The target was bacterial levodione reductase.

Target sequence: MGRIDGLWLNAGYAQVGTLESVDAAAFNQMMNANVRGPMLQLARLSPMLNAGASVVVTSSSSTYEGAPTTSLYAATKGAVVAMARSWAAEMAERGVRVNVLIPGPIETNFRHFMPEASRRQFEDFVVGQVPLKRAGTADEAAAVALFLLSDDASYVTGSQYAVDGGLVRY

Starting binder sequence: GNVVIIIDKNAKKGPKVELAANFKKLSEEEKVYYFELAESLARRLKKKTGKPWPVKIVELPDDIDLSPIDLDN

Co-folded model of the target and the binder:
């Protein structure tokens, strides 16, 4: 039996669409991937967590943005926030911390293979809405995740930590 | 497509980072992103601890449920 010292749950499925476009199948697919998945994963992995372990769960700035066409996605990432707060309270007796990472727009190397119009639309959004005027990187998100996963954050549990270039102010 | 990144400080063959997912359910963009997250974490752990932290890829089954992960390997 292995033992877990850090656990980072990443639910990454996203589709955008108008409220009218959401049907039961789309609803179930996103809820299963972004809500059911992380919950069942943690429930199964919980016995393998060492005392002093840290859990990070990825939400999204979409939870707080209020952007059009994101209501289902934002709901699922809001559910992640709610679940993690309960888990933090429940697991504290075991010496296990639980925190939420809230990324904003993150650049990946994959974007340079996208149609130029889509890349331009993303870049215009970022320049227009993100105070730091750029997307973050995977490395920048991982830096904050490691802080939360490490003993450097030993008094941090039940918290939400934004990595979004200032996009969302809650 | 759910993705789990695991830190195992005391694995038998030394500390490691595991990137576990059902990779057939991930888009190419998602695969790149999650691999970059795991590799960045491993680089930072190496810098912080002075030890190598290899990234181990773990394939999960089609079910939403997480298969047992061999943390002793």
């Amino acid at each position: 039996m292995g033992r877990i010292d850090g656990l980072w749950l990443n639910a990454g499925y996203a589709q955008v669409g108008t409220l009218e476009s959401v049907d039961a199948a789309a609803f179930n697919q996103m809820m299963n991937a972004n809500v059911r998945g992380p919950m069942l994963q943690l429930a199964r992995l919980s016995p393998m967590l060492n005392a002093g372990a840290s859990v990070v769960v990825t939400s999204s700035s979409s939870t707080y943005e209020g952007a059009p066409t994101t209501s289902l996605y934002a709901a699922t990432k809001g559910a992640v926030v709610a679940m993690a707060r309960s888990w933090a309270a429940e697991m504290a007796e075991r010496g296990v911390r639980v925190n939420v990472l809230i990324p904003g727009p993150i650049e990946t190397n994959f974007r340079h293979f996208m149609p130029e119009a889509s890349r331009r639309q993303f870049e215009d959004f970022v320049v227009g809405q993100v105070p730091l005027k750029r997307a973050g990187t995977a490395d920048e998100a991982a830096a904050v995740a490691l802080f939360l996963l490490s003993d450097d954050a030993s008094y941090v549990t039940g918290s939400q930590y934004a990595v979004d270039g200032g996009l969302v102010r809650y | 497509g759910n993705v789990v990144i695991i830190i195992d400080k005391n694995a038998k063959k030394g500390p490691k980072v595991e990137l576990a997912a059902n990779f057939k359910k991930l888009s190419e963009e998602e695969k790149v992103y999650y691999f970059e997250l795991a590799e960045s974490l491993a680089r930072r752990l190496k810098k912080k601890t002075g030890k190598p932290w290899p990234v181990k890829i773990v394939e999960l089954p089609d079910d939403i449920d997480l298969s047992p992960i061999d943390l002793d390997n």

All structures were computed, and the binding changes reflect how a prediction rated each variant's interface, not measurements.

The first mutant of the starting binder, the initial reference, carried Y33M and K48Y. Binder Y33 had rested against target I106, T108 and A138, and K48 had formed a salt bridge with target D152. The mutant was predicted to bind far more weakly. M33 found no steady partner, while Y48 lay against target L146. Losing the aromatic contacts, the charge pair or both could explain the decline.

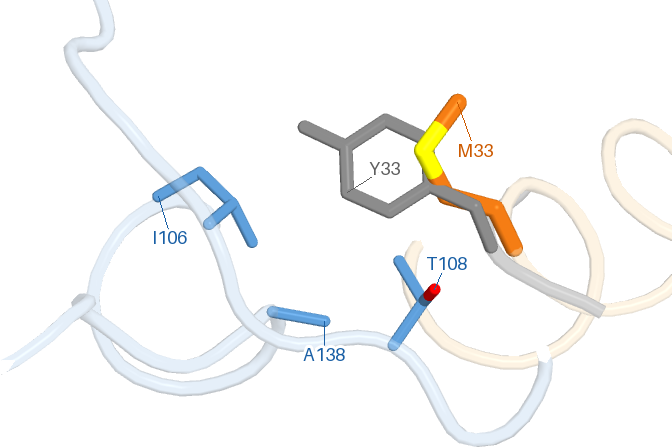
Y33M beside target I106, T108 and A138, with the old side chain gray, the new one orange and target residues blue. Only one of the repeated predictions is pictured each time, with dashes for its possible hydrogen bonds; the text follows the consensus of the predictions, so the two can differ.

K9P and R44L altered a binder loop lysine whose backbone bonded to target D5, and a helix arginine that paired with target D139 and touched A143. This mutant ranked far lower. L44 met target A142 and A143 but offered no charge, and the backbone bonds from binder positions 7 and 9 to target D5 disappeared. Proline lacks an amide hydrogen, so both mutations may have cost polar interactions.

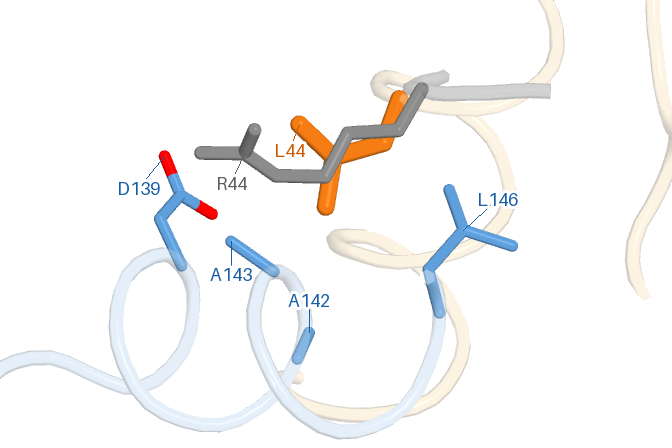
R44L with target D139, A142, A143 and L146.

E30D shortened a binder side chain that grazed target G12, and D72E lengthened one with no steady contact. Predicted binding was essentially unchanged. D30 had no lasting partner and E72 only brushed target N28, suggesting that both positions were peripheral.

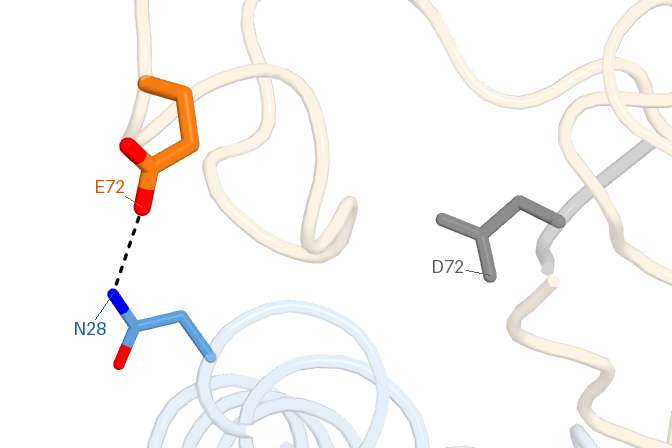
D72E near target N28, with the old binder laid onto the new pose.

F35K and L41I both fell in the binder's first helix, where F35 had no steady target contact and L41 touched target L146. The pair was predicted to boost binding and became the reference. I41 reached target W8 and A142 as well as L146, while K35 remained unengaged. Elsewhere, binder G1 and D63 gained hydrogen bonds to target G12 and Q41, and binder I64 met target L40. Isoleucine may have fitted the hydrophobic patch better, although its effect was not isolated.

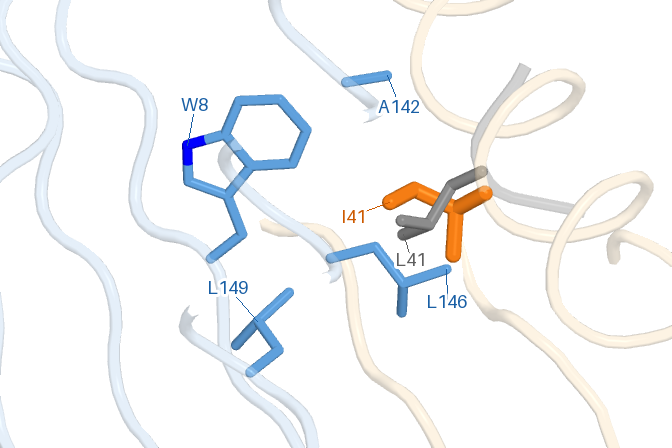
L41I among target W8, A142, L146 and L149.

The next mutant combined N2Q, L66F, I69L and D70M. Binder N2 had touched target A11 and bonded to the A33 backbone. In the binder's tail, L66 lay against target Q41, R44 and L45, I69 engaged target R3 and L45, and D70 paired with target R44. The ranking hardly moved. F66 kept the same partners and L69 retained a backbone bond to target R3, but Q2 and M70 made only glancing contacts. The lost interactions appeared dispensable, unless the other changes compensated.

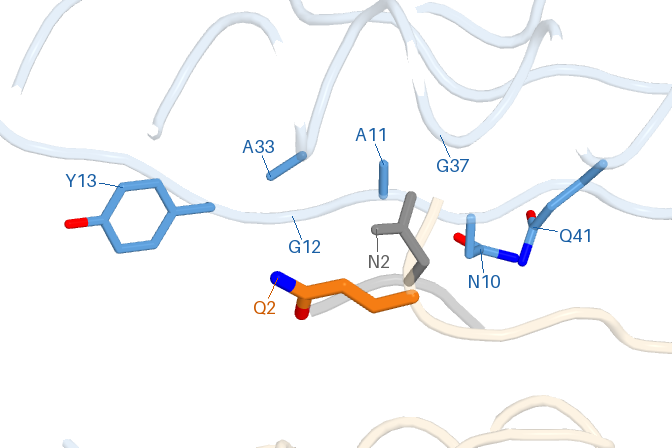
N2Q with target N10, A11, A33 and Q41.

V3R and R44Y replaced a binder valine whose backbone paired with target N10, and the arginine that engaged target D139, A143 and L146. Predicted binding was greatly diminished. R3 kept the backbone pairing and Y44 the nonpolar contacts, but the D139 salt bridge vanished and the pose shifted, separating binder G1 from target G12. The arginine at position 44 may have helped hold the helix in place.

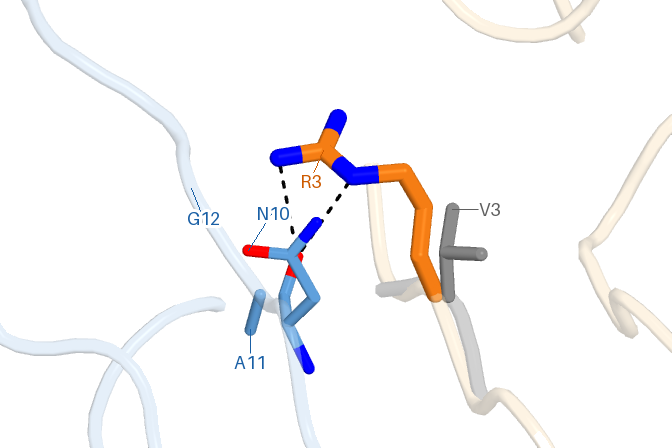
V3R alongside target N10, A11 and G12.

With N2V and S40N, the binder changed residues that hydrogen-bonded to target A33 and D139, respectively. It ranked lower than the reference. V2 touched target Q41 and N40 still touched D139, but neither kept its hydrogen bond. The binder's tail also lost contacts with target L40 and Q41, so the cost may have been spread over several sites.

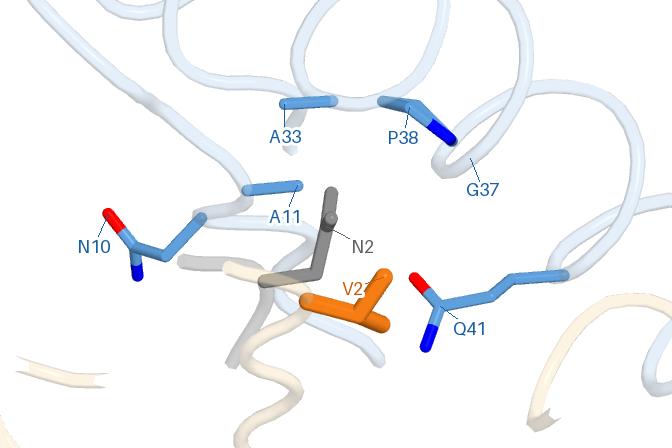
N2V near target A11, A33, G37 and Q41.

N2W, I7R, N10H and D63Y were introduced together. Binder I7 had paired with the backbone of target D5 and G6 and nestled against L149; binder N2, N10 and D63 had bonded to target A33, skimmed D5 and bonded to Q41, respectively. The mutant was predicted to bind much more weakly. In a shifted pose, W2 took over binder V3's backbone pairing with target N10, while the other new residues made little or no contact. The strand had apparently slipped out of register, perhaps because arginine suited the nonpolar site poorly.

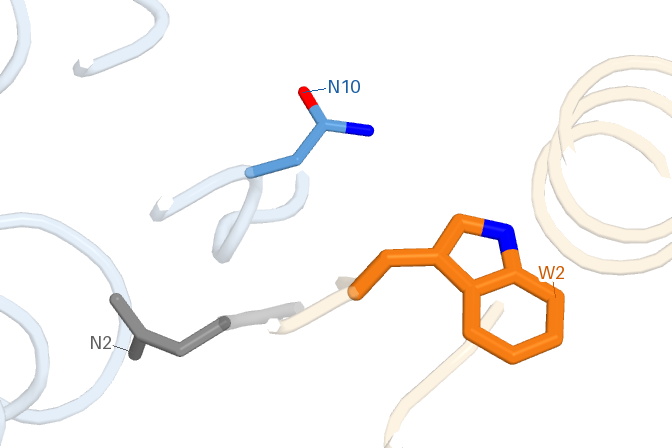
N2W beside target N10, with the old binder laid onto the new pose.

Y34D and I41M changed a binder tyrosine lying against target N10 and the isoleucine touching target W8, A142 and L146. The result ranked far lower. Yet D34 hydrogen-bonded to target N10 and M41 kept the same neighbors, so the contacts did not explain the drop. Placing a charge where an aromatic ring had been was one possible cost.

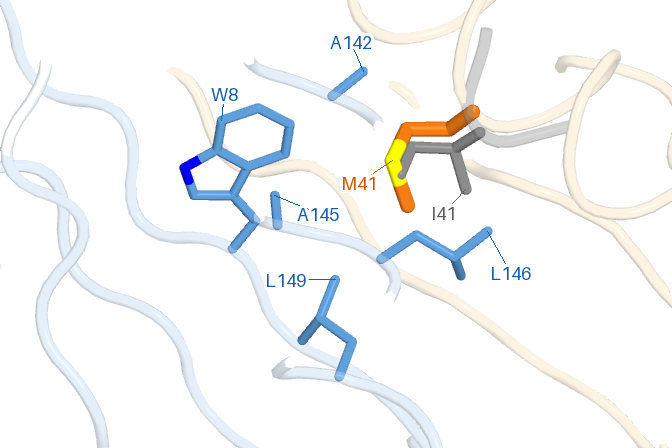
I41M among target W8, A142, A145, L146 and L149.

I5L and S40W involved a binder strand residue that met target W8 through backbone and side chain, and the serine bonded to target D139. They were predicted to diminish binding. L5 kept only the backbone bond, whereas W40 still bonded to D139 and added target A142 and A143. The binder's N-terminus rearranged and its Y33 left target I106, suggesting that the added bulk did not make up for a poorer fit elsewhere.

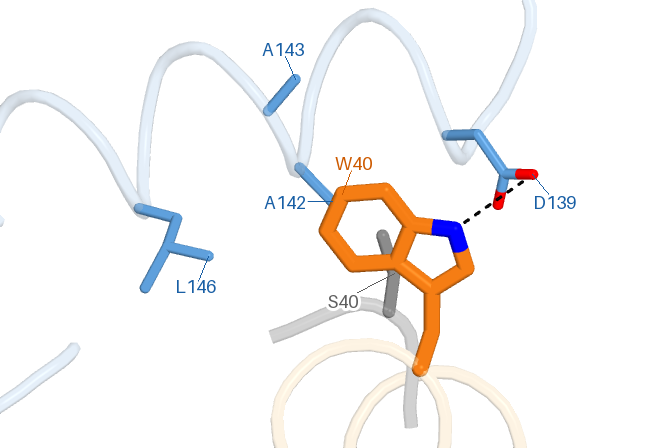
S40W with target D139, A142, A143 and L146.

Another mutant carried N2F, E28L, R44F and D70Q. Binder N2 had bonded to target A33, E28 had touched target F110, and binder R44 and D70 had formed salt bridges with target D139 and R44. It ranked far below the reference. F2 met target G37 and Q41, L28 stayed on F110, and F44 covered the surface around D139, but both salt bridges were gone. Since the D70 bridge had been lost earlier without evident harm, binder R44 seemed the likelier source of the penalty.

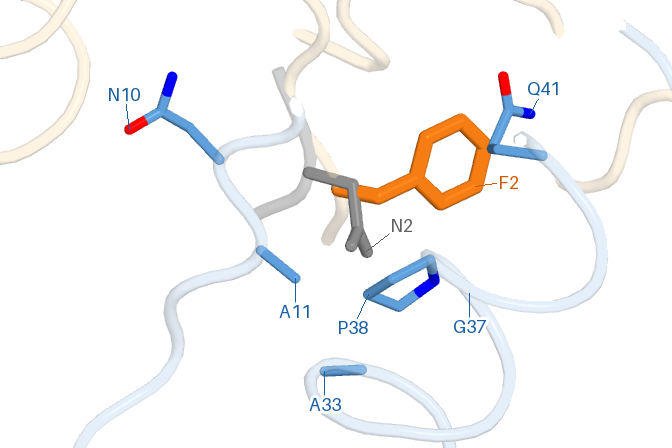
N2F near target A11, A33, G37 and Q41.

N2V, I6Y, I7K and E28W altered binder residues that had contacted, in turn, target A33, I4, the G6 and L149 site, and F110. Much weaker binding was predicted. Y6 spread across target G2, R3 and I4, and K7 paired with target D151, while V2 and W28 made little or no contact. The pose shifted and backbone bonds to target N10 and G12 broke, so the new salt bridge probably could not offset disrupted strand pairing.

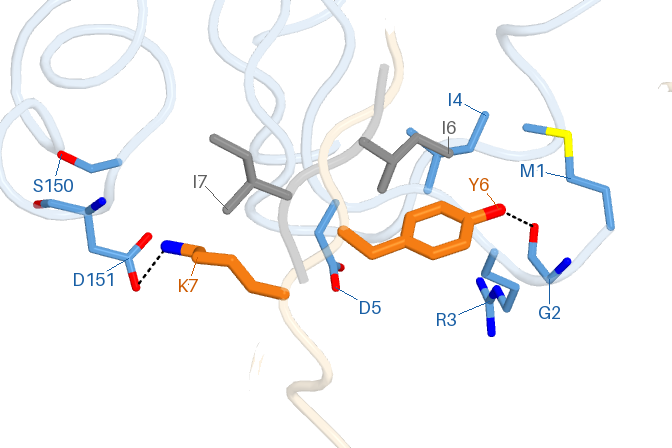
I7K and I6Y near target R3, I4, D5 and D151, with the old binder laid onto the new pose.

G1Y, E29Y, V32W and L45M came next. Binder G1 had paired with the target G12 backbone, E29 and, faintly, V32 had touched target F110, and binder L45 had met target L146. This combination ranked lower. Y1 lay against target Y13 without the G12 bond, Y29 met target T108, W32 covered target T108 through F110, and M45 stayed on L146. The lost backbone bond may have outweighed the new aromatic contacts.

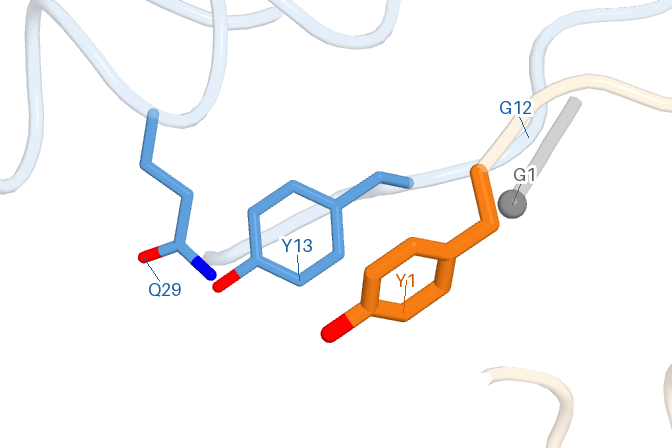
G1Y beside target G12, Y13 and Q29.

K9H, E29R, L37V and R44V changed the binder's partners for target D5, for F110, for W8 and A138, and for D139, respectively. The mutant was predicted to bind far more weakly. H9 and R29 preserved their contacts, but V37 no longer reached A138 and V44 could not form the salt bridge. The pose shifted and binder Y33 left target I106 and A138, consistent with a poorly seated helix.

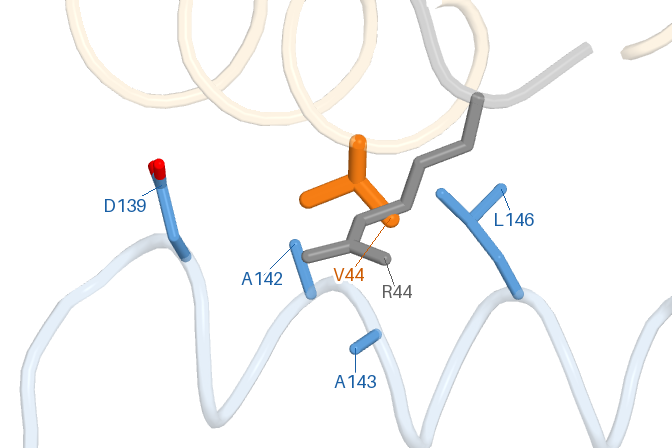
R44V with target D139, A142, A143 and L146.

I7N and R44F replaced the binder isoleucine beside target G6 and L149 and the arginine paired with target D139. The mutant ranked far lower. No reliable binding arrangement emerged, so its contacts could not be assigned. Disturbing strand and helix together may have left too little to position the binder.

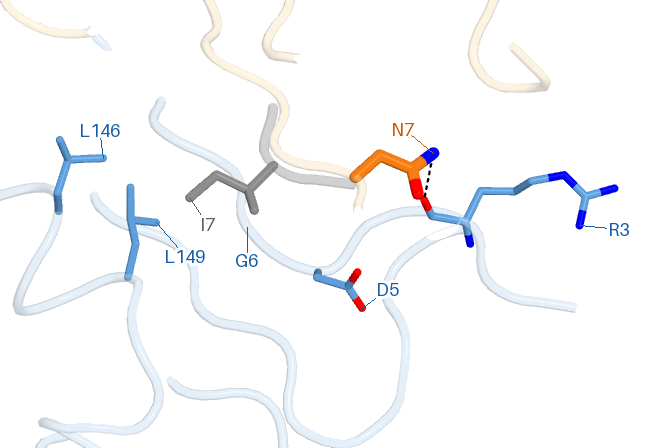
I7N with target D5, G6, L146 and L149.

D8N, N10G, E18I and K31I were then combined. Binder D8 had formed a salt bridge with target R3 while sitting near the like-charged target D5. Binder N10 and E18 had grazed target D5 and R3, and K31 had no steady partner. This mutant was predicted to bind more tightly and became the reference. N8 bonded to the target R3 backbone, G10 still skimmed D5, and neither isoleucine engaged the target. Binder N2 and E29 gained contacts with target G37 and T108. Relief of repulsion from D5 was a plausible cause, though D8N was not tested alone.

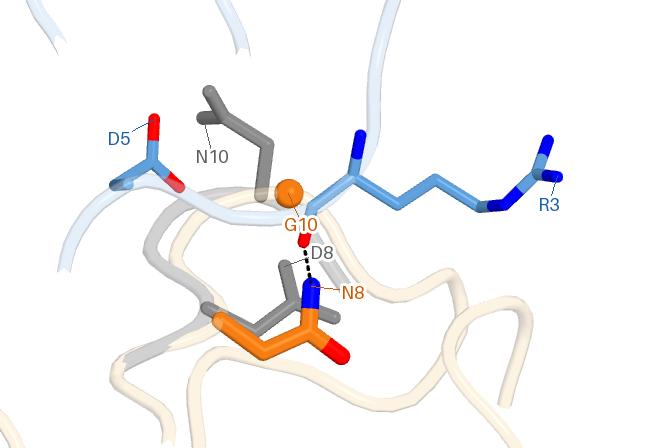
D8N and N10G beside target R3 and D5.

N8G and K48E changed that new asparagine, bonded to target R3, and the binder lysine paired with target D152. Predicted binding was diminished. G8 only brushed target R3 and D5, E48 scarcely reached target L146, and binder I7 lost contact with target L149. Glycine may have loosened the strand, while glutamate could not complement an acidic partner.

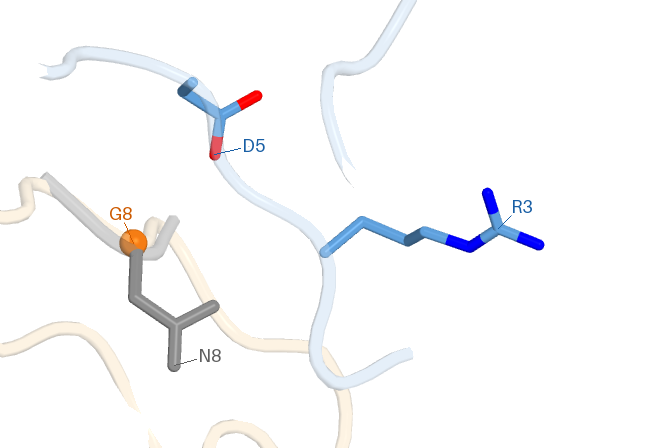
N8G beside target R3 and D5.

N2D, I7T, L45H and L71Y altered binder residues that had contacted, respectively, target A33 and G37; D5, G6 and L149; L146; and R3, I4 and M48. The mutant ranked far lower. T7 kept its backbone pairing and added a bond to target G6 but lost L149. D2 made only faint contacts, H45 stayed on target L146, and Y71 retained target I4 and M48. Bonds to target G12 and T108 also disappeared. As with the other I7 mutants, lost hydrophobic contact probably contributed.

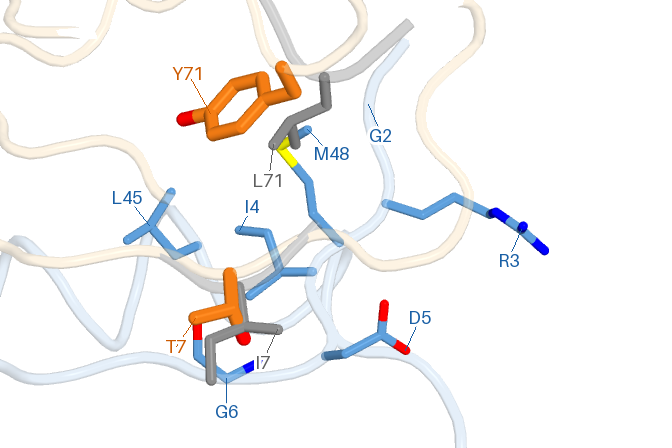
I7T and L71Y with target R3, I4, D5, G6 and M48.

The best design overall carried F35K and L41I together with D8N, N10G, E18I and K31I. It ranked far higher than the starting binder, and its interface was predicted with confidence.

Final binder sequence: GNVVIIINKGAKKGPKVILAANFKKLSEEEIVYYKELAESIARRLKKKTGKPWPVKIVELPDDIDLSPIDLDN

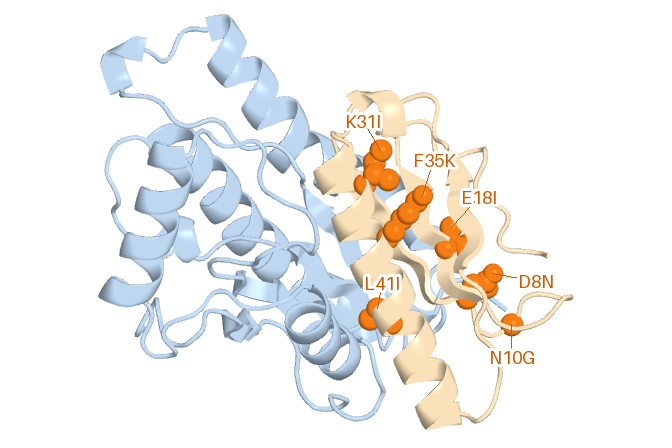
The final complex, with the target pale blue, the binder pale orange and side chains that differ from the start as orange spheres.

The predictions favored a binder that held this target with both a strand and a helix, although every mutant combined several changes and individual roles remained inferences. Binder G1, V3, I5 and I7 paired with the backbone of target G12, N10, W8 and D5/G6. Branched hydrophobic side chains suited positions 5 and 7, against target W8 and L149, and a neutral hydrogen-bonding residue suited position 8, near the acidic target D5.

On the helix, the favored pattern was aromatic residues at binder positions 33 and 34, with aliphatic L37, I41 and L45 covering target W8, A138, A142 and L146. Beside them, a small hydroxyl at binder position 40 and arginines at 43 and 44 engaged target D139, while binder K48 paired with target D152. The binder's tail tolerated more change. The predictions argued against polar or charged residues at binder position 7, against removing the positive charge at 44 or 48, and against bulky side chains that gained contacts at the expense of backbone pairing.